# Reshaping a minibinder against the R3H domain of SQS1

The starting design is an 89-residue helical minibinder that lays its third helix across strands of the R3H domain of Candida albicans protein SQS1. All structures and binding outcomes here are computed predictions, not measurements.

Target: SLHIKDIKSEFDQLLKDESRQSMSFPTLDTHGHKTIKNLADCYHMSVIKSGKQGIRKYLKIVKNK

Starting design: NNYGEEDEDGDSPEMRRIFMLLYRDLMRVLRRLARKYGLRSRSEIRDAVLEVLNRIPLKELKRIGNIPSRRARERILRRIVREFFAARN

Along binder helix 3, S43 and D47 meet target R20 and M23, R46 forms a salt bridge with target E10, L50 covers target S24, F25, P26 and Y58, and N54 meets target G51 and K52. At one end, binder R40 pairs with target D17. At the other, helices 1, 2 and 4 gather around the target loop carrying I55 and R56.

## S43Y+E44Q

Binder S43 hydrogen-bonds to target R20 and rests on M23, while binder E44 lies against target R20, near the similarly charged D17. Predicted affinity falls sharply with these changes, and no reliable pose emerges. Tyrosine may be too bulky for the serine's place.

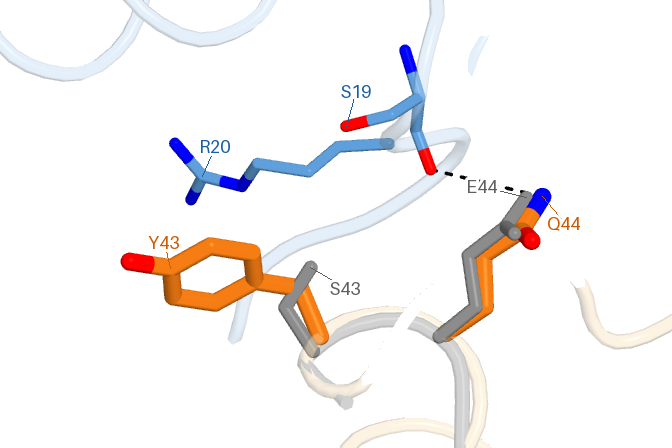
S43Y+E44Q near target S19 and R20, with old side chains gray, new ones orange and target residues blue. Throughout, dashed lines are the polar contacts of just the one model drawn; some don't hold up in repeat predictions, and the text doesn't count them.

## D7W+R16D+S43D

Binder D7 grazes target R56, binder R16 leans on that same arginine, and S43 again gives up its hydroxyl. Predicted binding is greatly reduced, with no dependable placement. Aspartates might seem good partners for target R56 and R20, but position 43 may need something small and neutral. The other changes could equally be responsible.

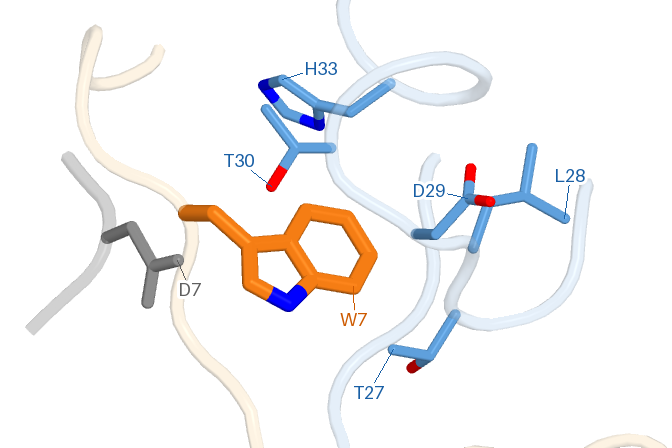
D7W with target T27, L28, D29, T30 and H33, the old binder overlaid on the new pose.

## D7W+R40K+L50S

Alongside peripheral D7, this candidate alters binder R40, the partner of target D17, and L50, which covers the target strands. It is predicted to weaken binding severely, leaving the pose uncertain. Lost leucine packing is the likeliest cause, since serine offers little nonpolar surface.

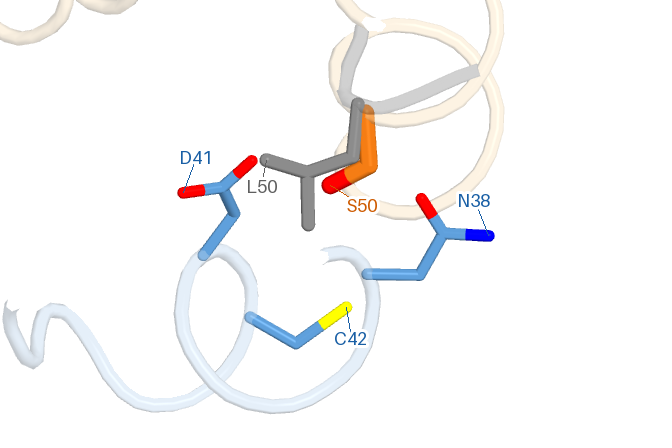
L50S with target N38, D41 and C42, the old binder overlaid on the new pose.

## G4E+D7G+V81A

Binder G4 and V81 have no lasting target contact, and D7 only brushes target R56. Predicted binding is essentially unchanged. The pose shifts, bringing binder Y3 and E4 onto target T30 while binder I56 loses its hydrogen bond to target K52. Gains and losses may cancel, and the starting design stays.

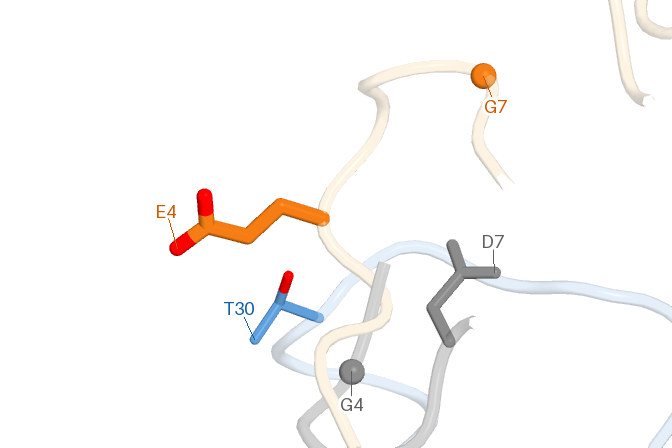
G4E+D7G with target T30, the old binder overlaid on the new pose.

## E5N+S43Y

Binder E5 does not engage the target, whereas S43 sits against target R20 and M23. Predicted affinity falls steeply, and the binder finds no convincing position. S43Y has now fared badly with two different companions, which suggests that the ring crowds a snug polar site.

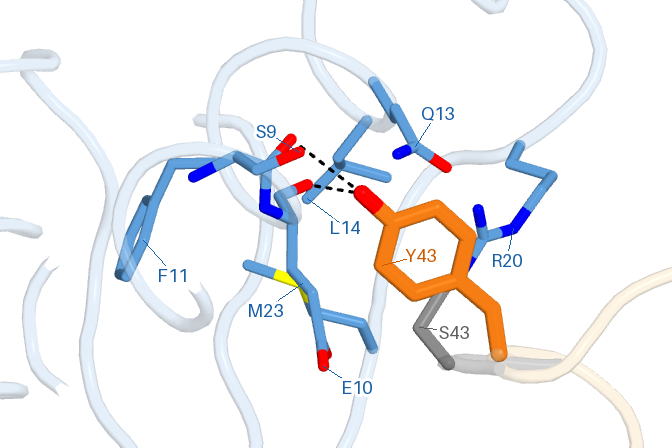
S43Y among target E10, Q13, L14, R20 and M23.

## E5G+L26G+E44Q

Of these binder residues, only E44 has a steady contact, against target R20 and close to D17. The changes leave predicted binding about level and are not kept. Q44 still rests on R20 without the charge repulsion, and the binder's N-terminal region gains hydrogen bonds to target Q53 and G54. Binder R40 loses its salt bridge, perhaps offsetting these gains.

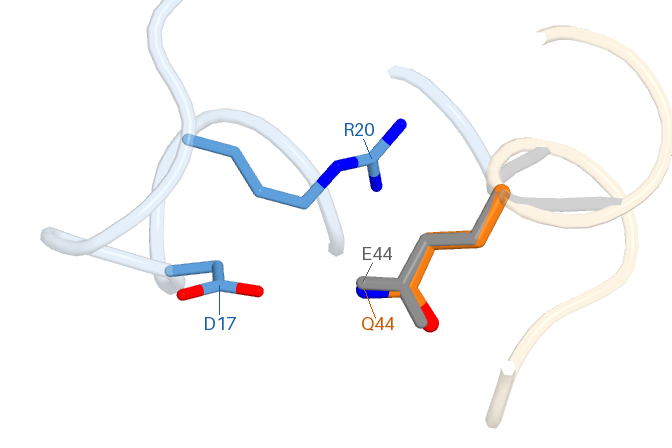
E44Q beside target D17 and R20.

## G10E+D11N+E51M

Binder D11 lies against target I55 and R56, holding the latter by a salt bridge and a backbone hydrogen bond. Binder G10 and E51 have no steady partners. Predicted affinity rises, and this becomes the working design.

Binder E10 now rests on target G54, while N11 only skims that loop and M51 skims target Y58. Binder N54 and I56 trade hydrogen bonds with target K52 for ones with R56. This rearranged grip may explain the gain, though no single change can be credited.

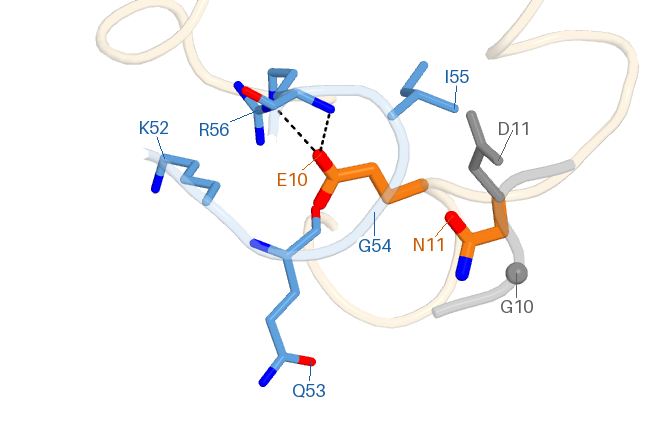
G10E+D11N along target K52 to R56, the old binder overlaid on the new pose.

## F19A+R46V

Binder F19 contacts target L28, I55 and R56. Binder R46 pairs with target E10, hydrogen-bonds to the S24 backbone and lies over F25 and P26. Shortening both is predicted to weaken binding. A19 keeps only target I55, and V46 hardly reaches target S24 and P26. Valine cannot replace arginine's charge or reach, although the missing ring may also matter.

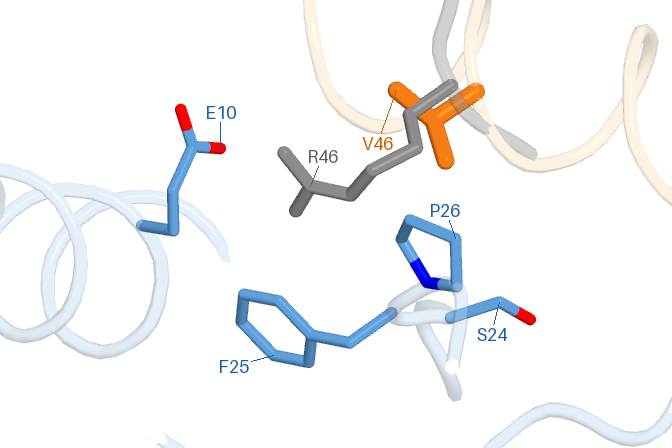
R46V facing target E10, S24, F25 and P26.

## F19Y+R42K+E44M

Here binder F19, on target L28, I55 and R56, gains a hydroxyl. Binder R42 grazes target E10, and E44 leans on target R20. Predicted binding is improved, and all three changes enter the working design.

Y19 contacts target I55 and R56, while K42 and M44 keep their predecessors' partners. Binder R40 and S41 gain hydrogen bonds to target S19 and R20, respectively. Tyrosine plausibly suits a partly polar loop, and methionine offers packing without an acid near target D17.

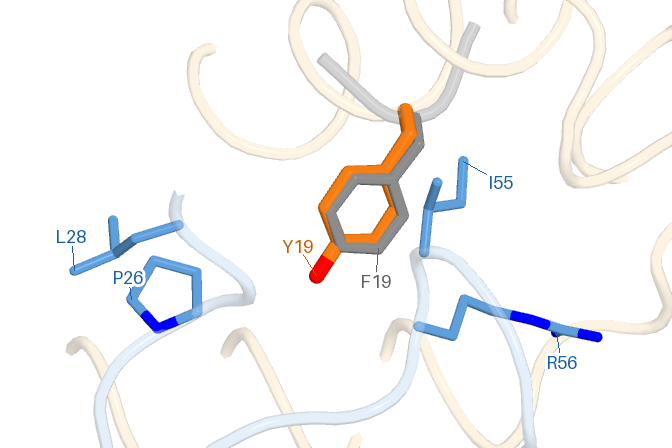
F19Y beside target P26, L28, I55 and R56.

## V81A+N89Q

Neither binder V81, in helix 5, nor the terminal N89 holds the target. Predicted affinity hardly moves, and the working design stands. Both replacements also stay off the interface, and small adjustments around binder N54 appear inconsequential.

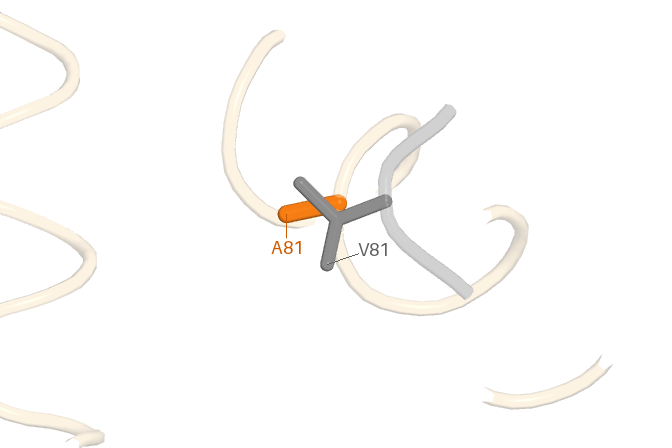
V81A, with no target residue close enough to draw.

## Y19F+K42R+K62R

This candidate reverts binder Y19, on target I55 and R56, and K42, at the edge of target E10. It also alters the noncontacting K62. Predicted binding is reduced. F19 keeps the same partners, but binder E10 exchanges a salt bridge it had acquired with target R56 for other loop contacts, and binder R40 releases target S19. This hints that Y19 or K42 contributes, though K62R clouds the comparison.

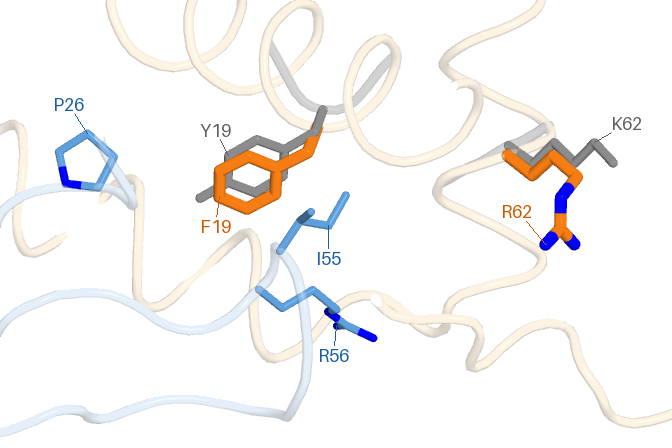
Y19F+K62R with target P26, I55 and R56.

## M20E+R78E

Binder M20 and R78 lack steady target contacts in the working design. With both made acidic, predicted binding is about the same, so neither change is kept. Neither glutamate finds a partner. Elsewhere, a new salt bridge from binder E6 to target K52 may balance the one lost between binder E10 and target R56.

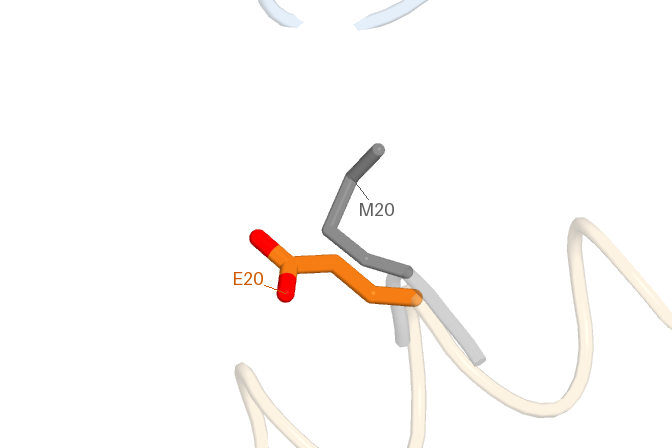
M20E, with no target residue within drawing range.

## E10G+R16Q+I80V

Binder E10 pairs with target R56, R16 brushes target I55, and I80 is off the interface. Predicted affinity falls a long way, and no trustworthy pose remains. Glycine removes the salt bridge and may loosen helix 1, but its effect cannot be separated from the others.

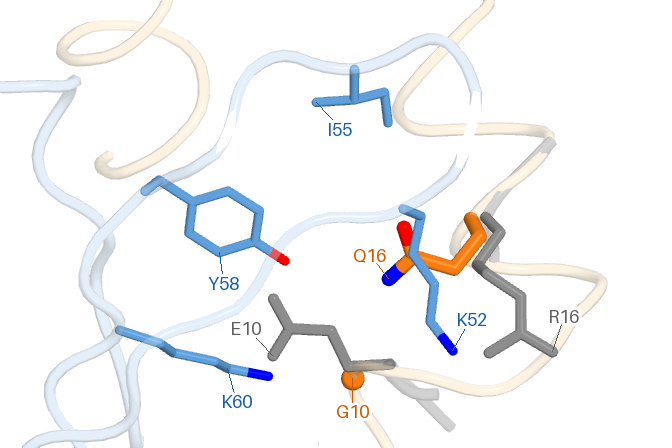
E10G+R16Q with target K52, I55, Y58 and K60, the old binder overlaid on the new pose.

## R46I+L50Q+L61E

Binder R46 and L50 together cover target S24 to P26, while binder L61 lies against target R56. Replacing them is predicted to weaken binding drastically, with no well-defined complex. Isoleucine cannot pair with target E10, and glutamine brings a polar group to a largely nonpolar patch, probably undoing the interface's centre.

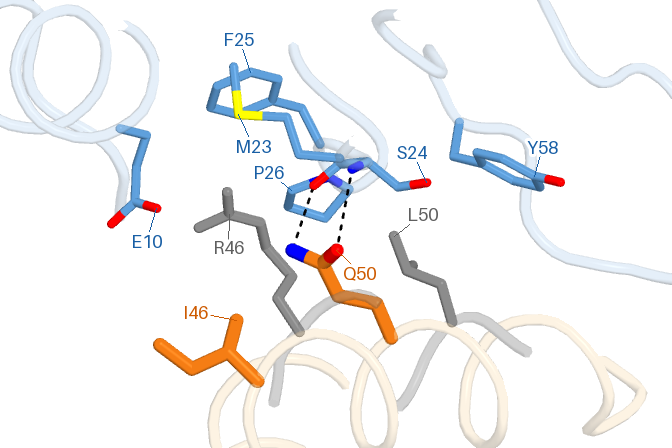
L50Q+R46I over target E10, M23 to P26, and Y58.

## E10G+R40K+L53I

Binder E10 and the L53 backbone both engage target R56, and binder R40 holds target D17 and S19. The outcome is reduced predicted binding. In a shifted pose, K40 has no lasting partner, and G10 and I53 only graze the target loop. New salt bridges from binder E8 and D9 to target K49 apparently cannot compensate for loosening both ends.

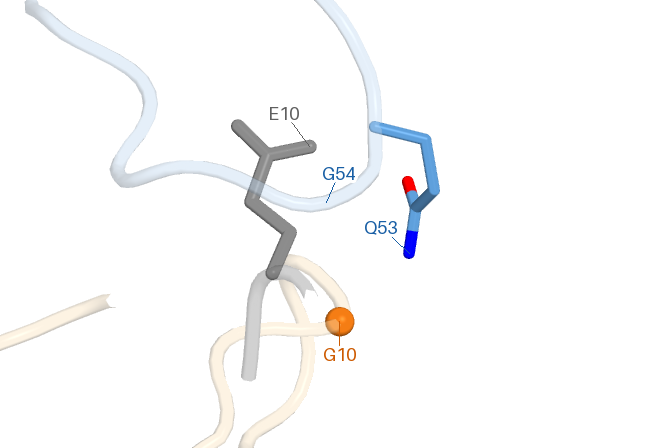
E10G near target Q53 and G54, the old binder overlaid on the new pose.

## L26A+K36R

Binder L26 and K36 belong to helix 2, and neither has a steady target contact. Predicted affinity rises, and both changes join the working design. The new residues also stay clear of the target. Binder N54 gains packing on target G51 and L58 on target R56, while binder E10 loses its salt bridge. The helices may settle differently, but the contacts offer no clear explanation.

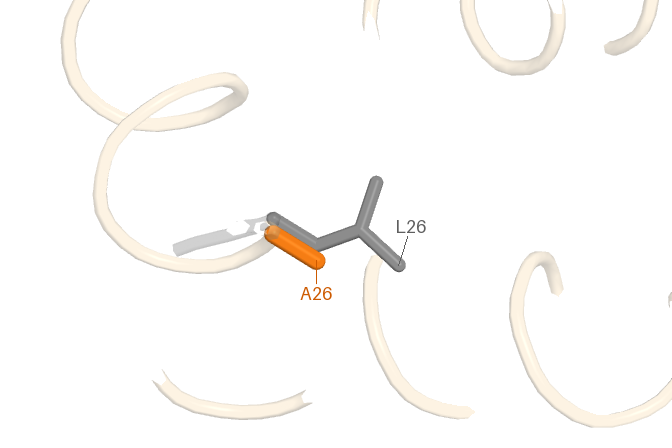
L26A, with no target residue near enough to show.

## M20Y+S41H

Binder M20 now rests on target L28, and S41 lightly touches target Q13 and R20. Predicted binding is effectively unchanged, and the changes are dropped. H41 settles against target Q13, but Y20 merely brushes target T27, so one contact seems to replace another.

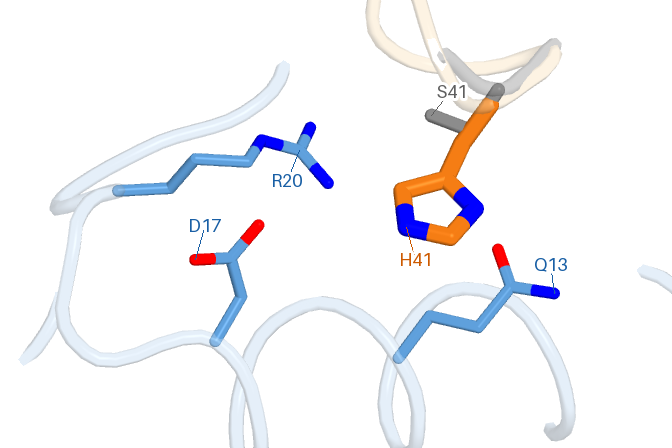
S41H beside target Q13, D17 and R20.

## The resulting design

The best design carries G10E+D11N+F19Y+L26A+K36R+R42K+E44M+E51M, and its predicted binding is far stronger than the starting design's, with a confidently modelled interface.

Final sequence: NNYGEEDEDENSPEMRRIYMLLYRDAMRVLRRLARRYGLRSKSMIRDAVLMVLNRIPLKELKRIGNIPSRRARERILRRIVREFFAARN

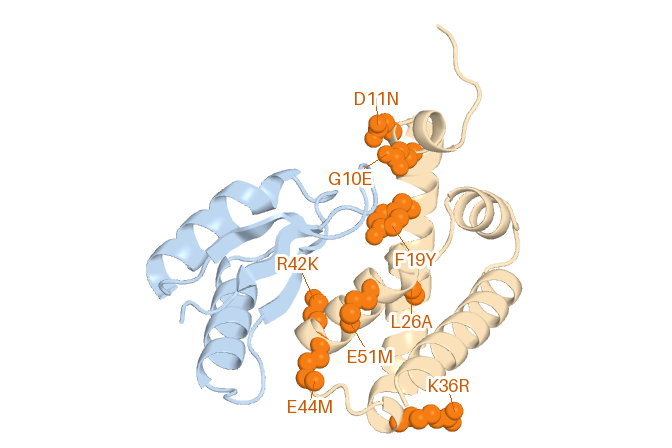
The whole final complex, with the target pale blue, the binder pale orange and side chains that differ from the start as orange spheres.

The predictions favor a binder that keeps helix 3 fitted to the target strands. That means a small, polar S43 and an acidic D47 at target R20, a long, basic R46 reaching target E10, and a hydrophobic L50 over target F25, P26 and Y58. At the edge, binder R40 pairs with target D17, although that bridge can be lost without an overall penalty. Binder position 44 accepts neutral methionine or glutamine.

At the target loop, the predictions favor an aromatic residue at binder position 19, tyrosine in the best combination, against target I55 and R56. Binder N54 and the I56 backbone supply hydrogen bonds, and L58 and L61 add nonpolar packing on target R56. Combinations with glutamate at binder position 10 fare better than those with glycine, even though its salt bridge is absent from the final design.

The changes to avoid, on these predictions, are bulk at binder position 43, polar replacements for L50 and short, branched replacements for R46. Each was tried only alongside other changes, so these remain inferences. Changes away from the interface are often neutral, but L26A+K36R shows that they too can raise predicted affinity.